Designing an antibody Fv against a Micromonospora flavin reductase

Target, flavin reductase from Micromonospora: MWTCDACGRDWPCPATRATPTDAARRATLIPEFSRITRRAIRDLRGRPGGPDPIAIVRRFLWFLPLTDEEARAVALRLR

Starting Fv, with its heavy chain (HC) and light chain (LC) each numbered sequentially: VH: EVQLQESGPSLVKPSQTLSLTCSVTGDSITSNYWSWIRKFPGNKLEYMGYIDSDGSAVYHPSLKSRISITRDTSKNQYYLQLNSVTTEDTATYYCASGDGRVWGAGTTVTVSS VL: DIVLTQSPATLSVTPGDSVSLSCRASQSDVVIVHWYQQKSHESPRLLIKYDTVRASGIPSRFSGSGSGTDFTLSINSVETEDFGMYFCQQILQWPSTFGGGTKLEIK

Here is the predicted structure of the unmutated complex.
């Protein structure tokens, strides 16, 4: 399920996204959230009015400074 | 335009510490993350680690016990220290922007008696 | 660590040929690659980001693709300036790792 149990917003919620990401945390987060992004693309893309793949990448890999073209390439790779 | 330049000794004796400097111009080292990468004889590349915008660093697990990456924001420089070197640390050492877009010219370091 | 295996080790071609360079990852986990060119006595030059995105200033004859654990750099109509070493790098798993390289040389 892609909602935050604590606040009811789409996960990751603003509180999660505000968690500090130092270098050590970022190295751990990238592989973990790449796998999460793949699952989210599979779960969300088949619905009418669902988010485009760029939006999914930006939601779940929020800590990466990706251009739109780069985010699309990541989304295509991860689907 | 961002430019990176490595400096340091070209010869280091076994068991000593290898120390290199990367001087960055055209960008602040606090606005990006910055890498050290080395190329061994035989064209093998190794990503040694990086320092992030907040000054925290992450290291290749095989180097973690003997590597340090630090910075001096007032000089816009970041540094590599590699302790207890052996001849297997002989390589060309590059500093690079974290995204791989800009690389220094590289500096060849030989570890030899 | 993710091992990237590049093949062939050496590829001999005539200018004007079209070629494909292979990079294969040791695991099917989440992997995406960058591609670099390195000519003799030069630093690596970023060619392709995130499997498919050409870096700024890279000619359109360079293109990239990936499927599963297989990644390909394609060069349509090789030019004399294209000879040199080519490396892939995976960036989604820590530590980031490089392939062993493919040498593109004149036949």
């Amino acid at each position: 399920m892609w909602t935050c149990d604590a606040c009811g917003r789409d996960w990751p919620c603003p509180a999660t996204r505000a968690t500090p990401t130092d270098a050590a945390r970022r190295a751990t987060l990238i592989p973990e959230f790449s796998r999460i992004t793949r699952r989210a693309i599979r779960d969300l893309r088949g619905r009418p009015g669902g988010p485009d793949p760029i939006a999914i990448v930006r939601r779940f890999l929020w800590f990466l400074p990706l251009t739109d073209e780069e985010a699309r390439a990541v989304a295509l790779r991860l689907r | 335009e961002v430019q990176l330049q490595e400096s340091g000794p070209s010869l280091v004796k076994p068991s000593q510490t290898l120390s290199l400097t990367c001087s960055v111009t055209g960008d602040s080292i606090t606005s990006n993350y910055w890498s050290w990468i080395r190329k061994f004889p035989g064209n093998k590349l190794e990503y040694m680690g990086y320092i992030d915008s907040d000054g925290s660093a992450v290291y290749h697990p095989s180097l973690k016990s003997r590597i340090s990456i630090t910075r001096d924001t007032s000089k816009n420089q970041y540094y590599l220290q590699l302790n207890s070197v052996t001849t297997e640390d002989t390589a060309t050492y590059y500093c690079a922007s974290g995204d791989g877009r800009v690389w220094g010219a590289g500096t060849t370091v030989t570890v030899s008696s | 660590d993710i091992v990237l295996t590049q093949s062939p080790a050496t590829l001999s071609v005539t200018p004007g040929d079209s070629v494909s360079l292979s990079c294969r990852a040791s695991q099917s986990d989440v992997v995406i690659v960058h591609w670099y060119q390195q000519k003799s006595h030069e630093s690596p030059r970023l060619l392709i980001k995130y499997d498919t995105v050409r870096a700024s200033g890279i000619p359109s004859r360079f293109s990239g693709s990936g499927s599963g654990t297989d990644f390909t750099l394609s060069i349509n109509s090789v030019e004399t300036e294209d000879f040199g070493m080519y490396f892939c790098q995976q960036i989604l798993q820590w530590p980031s790792t490089f392939g062993g390289g493919t040498k593109l040389e004149i036949k």

Every structure and binding outcome here comes from computation, not from measurement.

1. Q: How does the LC Asp51Gln + LC Leu92Glu variant bind compared with the starting parent sequence? A: It is predicted to bind far more weakly. In the parent, LC Asp51 in CDR-L2 forms a salt bridge with target Arg77, and LC Leu92 in CDR-L3 rests against target Ile30. The variant cannot be placed reliably. Removing the acid or putting a charge beside a hydrophobic residue could each be responsible.

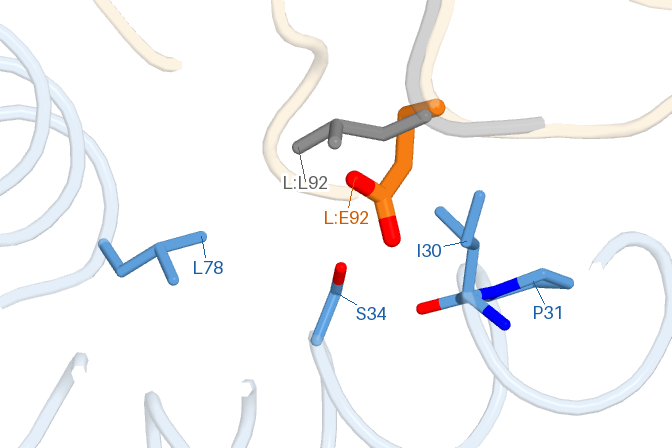
LC Leu92Glu, overlaid on the parent's pose near target Ile30 and Pro31, with the old side chain gray, the new one orange and target residues blue. Only one of the repeated predictions is pictured each time, with dashes for its possible hydrogen bonds; some don't hold up in repeat predictions, and the text doesn't count them.

2. Q: Good or bad for binding: LC Asp29Asn + LC Val30Asn? A: Very bad, according to the prediction. In the parent's CDR-L1, Asp29 pairs with target Arg35, while Val30 nestles against target Ser34, Arg35 and Leu78. The variant finds no dependable binding position, plausibly because it gives up both a charge and a nonpolar surface.

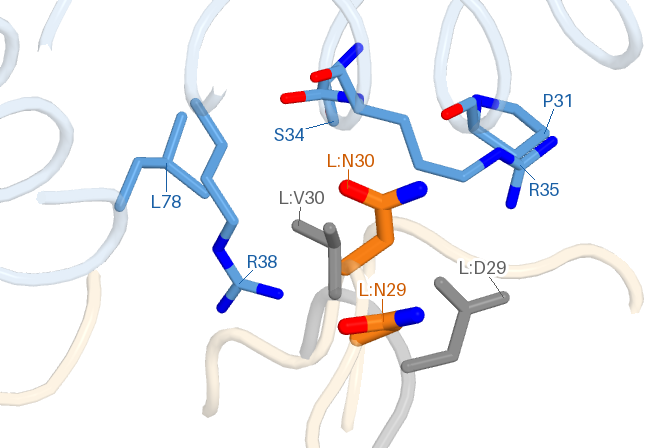
LC Asp29Asn + LC Val30Asn, overlaid on the parent's pose near target Ser34, Arg35 and Leu78.

3. Q: How would LC Ile32Tyr change engagement with the target? A: It greatly weakens predicted engagement. LC Ile32 in CDR-L1 lies against target Val74 and Arg77, and with tyrosine the model no longer settles on a complex. The aromatic ring may be too large for the space.

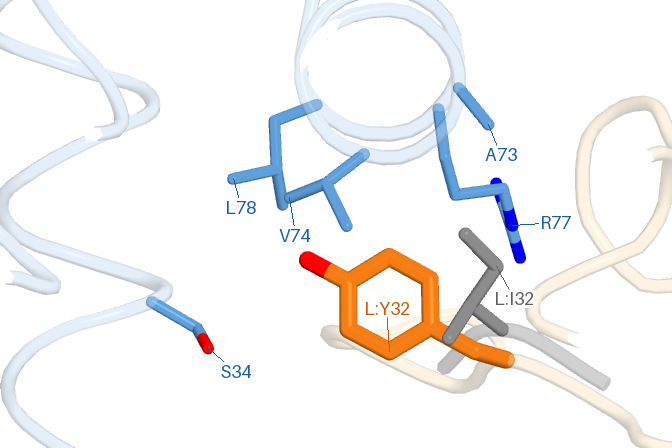
LC Ile32Tyr beside target Val74, Arg77 and Leu78.

4. Q: How does the HC Val58Ala variant compare with the parent sequence? A: It is predicted to bind more tightly. HC Val58 in CDR-H2 touches target Ala23, Ala24 and Ala27, whereas alanine reaches only Ala23. Elsewhere, HC Asp52 loses contact with target Ala23, and LC Lys49 now lies snugly against target Glu70, its salt-bridge partner. A smaller side chain may let the Fv seat better against this helix. The variant becomes the parent sequence.

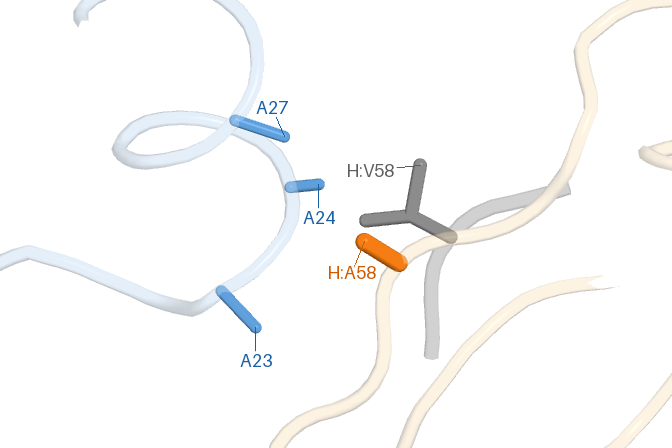
HC Val58Ala facing target Ala23, Ala24 and Ala27.

5. Q: Good or bad for binding: HC Asp52His + HC Ser56Asp + LC Lys49Asp? A: Very bad, in the model. In CDR-H2, His52 offers target Arg26 a hydrogen bond and packing in place of a salt bridge. HC Asp56 loses serine's hydrogen bond to the backbone of target Ala23 and brings a negative charge close to target Asp22. In the LC framework, Asp49 likewise faces target Glu70, where lysine made a salt bridge. HC Arg101 picks up Glu70, but apparently cannot offset the likely repulsion.

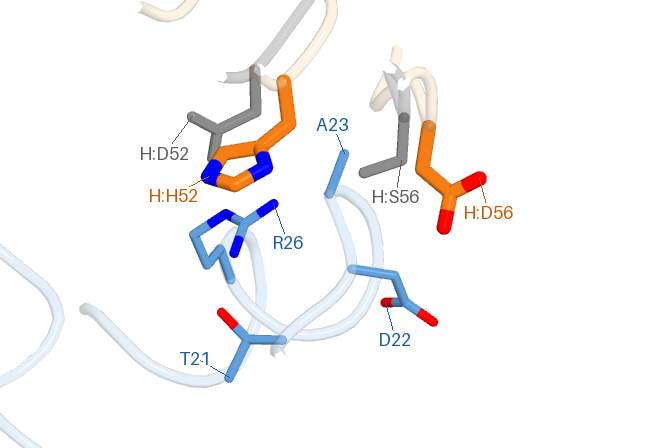
HC Asp52His + HC Ser56Asp near target Asp22, Ala23 and Arg26.

6. Q: How would HC Asp54Asn + LC Val31Ile change engagement? A: Predicted engagement stays about the same. HC Asp54 in CDR-H2 gives up a salt bridge with target Arg26, which may be dispensable because HC Asp52 also pairs with that arginine. LC position 31 in CDR-L1 hydrogen-bonds to target Arg77 through its backbone, and isoleucine preserves this. Neither substitution is adopted here.

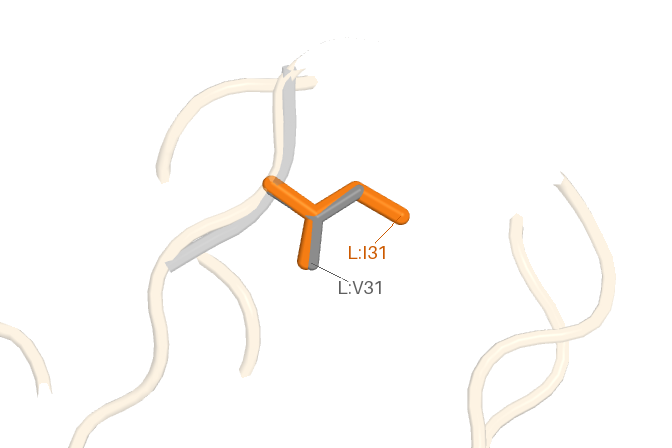
LC Val31Ile, with no target residue near enough to draw.

7. Q: How does the HC Asn32Gly + HC Gly98Asn variant bind relative to the parent sequence? A: Its computed binding is tighter. Neither position, in CDR-H1 and CDR-H3 respectively, touches the target consistently before or after. However, HC Tyr33 gains contact with target Pro65, and LC Gln93 with target Pro31. Moving a glycine changes where a backbone can bend, so the effect may come through loop shape. Both substitutions join the parent sequence.

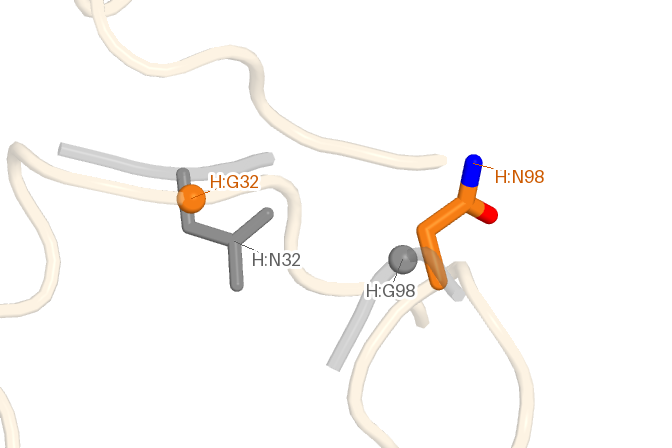
HC Asn32Gly + HC Gly98Asn, with no target residue in drawing range.

8. Q: Good or bad for binding: HC Asp52Glu? A: Neither, by this prediction. The longer acid keeps the salt bridge with target Arg26 and adds contact with target Ala23, while HC Tyr50 loses its packing there. Charge seems to matter more than length at this position. The parent keeps aspartate.

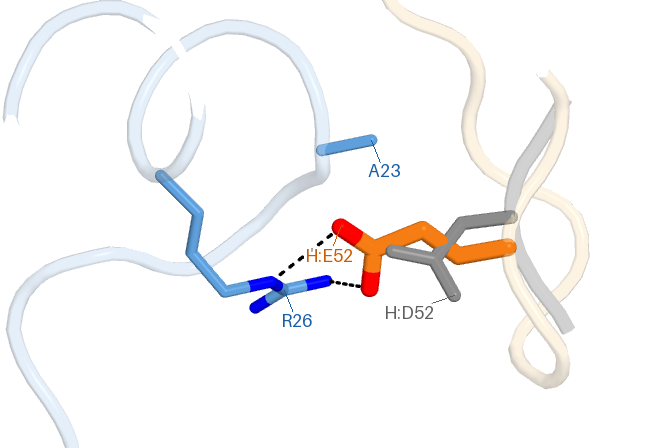
HC Asp52Glu beside target Ala23 and Arg26.

9. Q: How would HC Ser56Leu + LC Thr52Lys + LC Leu92Tyr change engagement? A: Modelled engagement falls sharply. In the parent, HC Ser56 touches target Asp22 and hydrogen-bonds to the Ala23 backbone, LC Thr52 in CDR-L2 grazes target Ala73, and LC Leu92 meets target Ile30. The variant has no trustworthy placement. All the new side chains are larger, and leucine lacks serine's hydroxyl, but no single cause can be isolated.

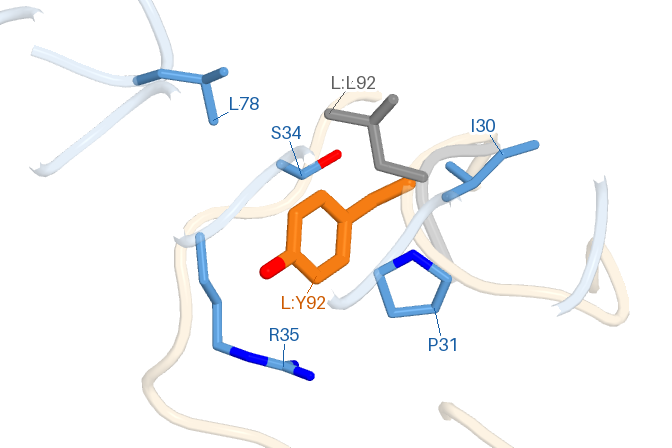
LC Leu92Tyr, overlaid on the parent's pose near target Ile30, Pro31 and Ser34.

10. Q: How does the HC Ala57Met + LC Val31Asp variant compare with the parent sequence? A: It is expected to bind more weakly. HC position 57 in CDR-H2 goes from skimming target Ala23 and Ala24 to a hydrogen bond between its backbone and that of Ala24. LC Asp31 keeps the backbone bond to target Arg77 but makes no salt bridge. HC Tyr33 loses contact with target Pro65, though the contacts give no clear reason for the decline.

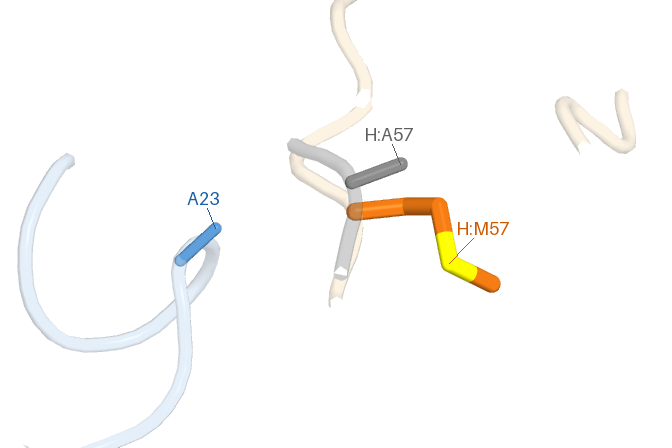
HC Ala57Met next to target Ala23.

11. Q: Good or bad for binding: LC Asp29Tyr + LC Val30Met? A: The prediction is very bad. LC Asp29 has no persistent target contact in this parent, while LC Val30 still fits against target Ser34, Arg35 and Leu78. The variant yields no credible complex. Methionine is hydrophobic too, so the valine's compact shape may matter, although the bulky tyrosine could also be to blame.

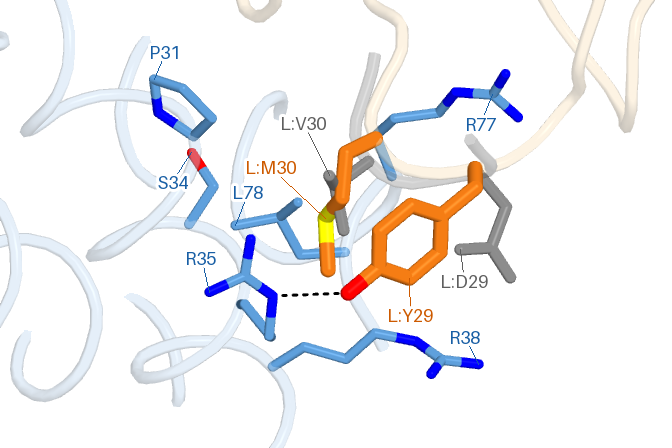
LC Asp29Tyr + LC Val30Met near target Ser34, Arg35 and Leu78.

12. Q: How would LC Val31His change engagement? A: It weakens computed engagement severely. The backbone hydrogen bond to target Arg77 survives, and LC Asp51 even gains packing against that arginine, so the contacts do not explain the drop. An aliphatic side chain may simply support CDR-L1 better.

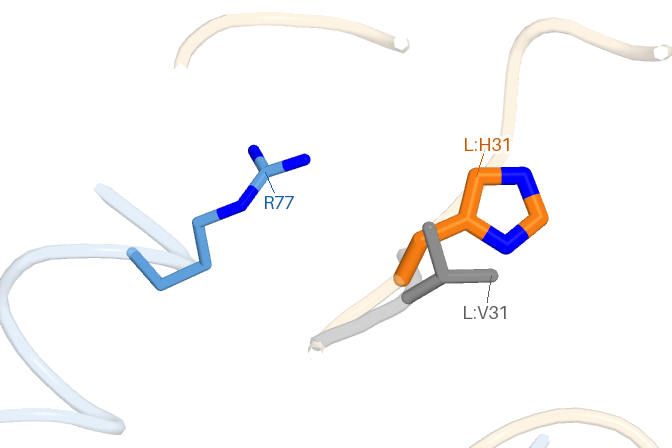
LC Val31His beside target Arg77.

13. Q: How does the HC Tyr33Asp + HC Ala57Thr + LC Val31Ile variant bind compared with the parent sequence? A: It is predicted to bind more tightly. In CDR-H1, Asp33 gives up tyrosine's contact with target Pro65 and its hydrogen bond to the backbone of target Phe63. HC Thr57 only brushes target Ala23 and Ala24, as alanine did, and LC Ile31 retains the backbone bond to target Arg77. HC Asp54 also lets go of target Arg26, and LC Gln93 of target Pro31. These losses do not account for an improvement, and no one substitution can take the credit. All three enter the parent sequence.

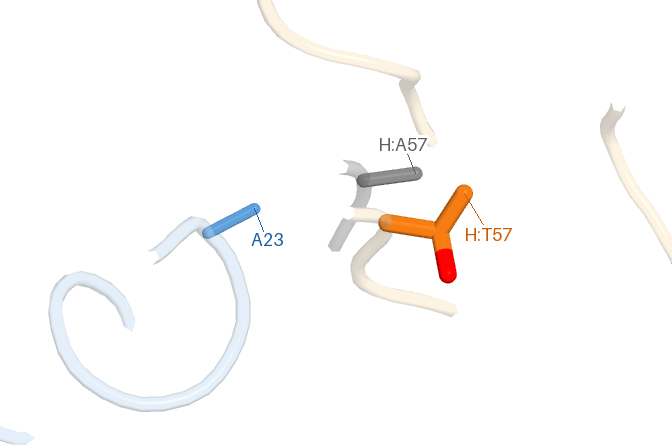
HC Ala57Thr next to target Ala23.

14. Q: Good or bad for binding: LC Ile32Trp? A: Very bad, as modelled. Isoleucine's fit against target Val74 and Arg77 gives way to an uncertain placement of the Fv. Together with the tyrosine variant, this suggests there is too little room for a large ring.

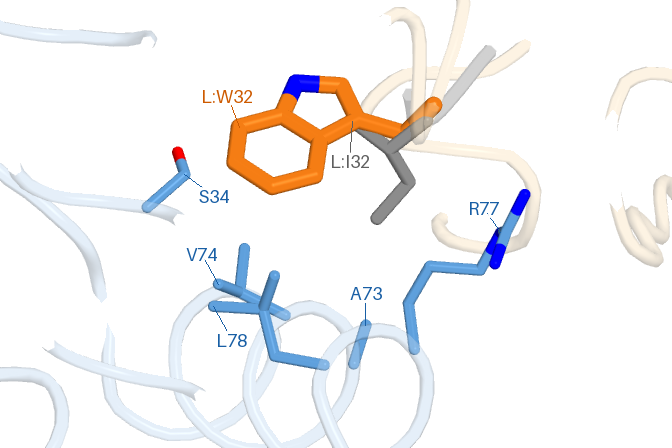
LC Ile32Trp beside target Val74, Arg77 and Leu78.

15. Q: How would HC Ser56Glu change engagement? A: It weakens predicted engagement. Glutamate still touches target Asp22, but sets a like charge beside it and loses serine's hydrogen bond to the backbone of target Ala23. HC Asp52 takes over a bond to that backbone, apparently without making up the difference.

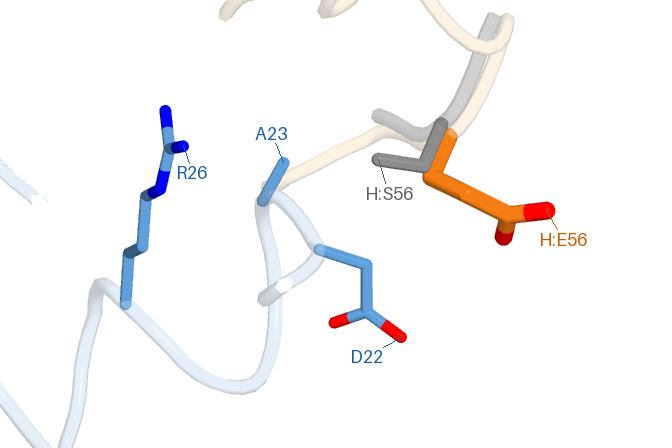
HC Ser56Glu near target Asp22, Ala23 and Arg26.

16. Q: How does the HC Thr57Met + LC Val30Asp + LC Tyr50Ala variant compare with the parent sequence? A: Its predicted binding is much weaker. HC Met57 stays at the fringe of target Ala23 and Ala24. LC Asp30 keeps touching target Ser34 and Leu78 and gains a salt bridge with Arg38, but loses contact with Arg35. LC Asp29, paired with target Arg35 in this parent, loses that bridge. In CDR-L2, Tyr50 covered target Leu66, Glu70 and Val74, whereas alanine just grazes Ala73. The lost packing probably outweighs the new salt bridge.

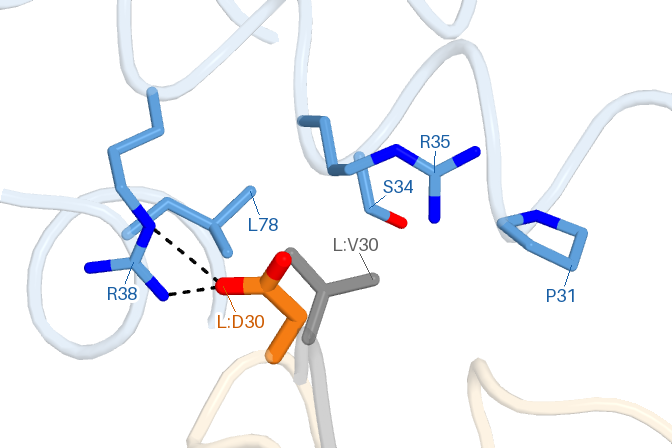
LC Val30Asp near target Ser34, Arg35, Arg38 and Leu78.

The best design overall is variant 13, which is predicted to bind far better than the start, with a confidently modelled interface. It carries HC Asn32Gly + HC Tyr33Asp + HC Ala57Thr + HC Val58Ala + HC Gly98Asn + LC Val31Ile.

Final sequence: VH: EVQLQESGPSLVKPSQTLSLTCSVTGDSITSGDWSWIRKFPGNKLEYMGYIDSDGSTAYHPSLKSRISITRDTSKNQYYLQLNSVTTEDTATYYCASNDGRVWGAGTTVTVSS VL: DIVLTQSPATLSVTPGDSVSLSCRASQSDVIIVHWYQQKSHESPRLLIKYDTVRASGIPSRFSGSGSGTDFTLSINSVETEDFGMYFCQQILQWPSTFGGGTKLEIK

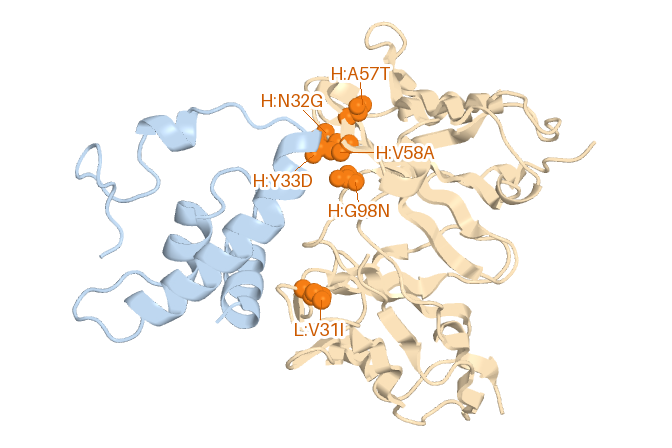
The final complex, with the target pale blue, the Fv pale orange and the side chains that differ from the start as orange spheres.

So what does this target want? The predictions favor keeping the light chain's grip on its helices: compact aliphatic residues at LC 30 and 32 against target Leu78 and Val74, LC Leu92 against target Ile30, and LC Tyr50 across target Leu66, Glu70 and Val74. They also favor complementary charges, with LC Asp29 at target Arg35, LC Asp51 at target Arg77 and LC Lys49 at target Glu70. Of these positions, only LC 32 is tested alone. LC 31 binds through its backbone and accommodates valine or isoleucine.

On the heavy chain, the predictions favor either acid at position 52 for target Arg26, a small hydrogen-bonding serine at 56, and alanine over valine at 58 beside target Ala23. They disfavor large aromatics at LC 32, histidine at LC 31, and acids facing target Asp22 or, less certainly, Glu70.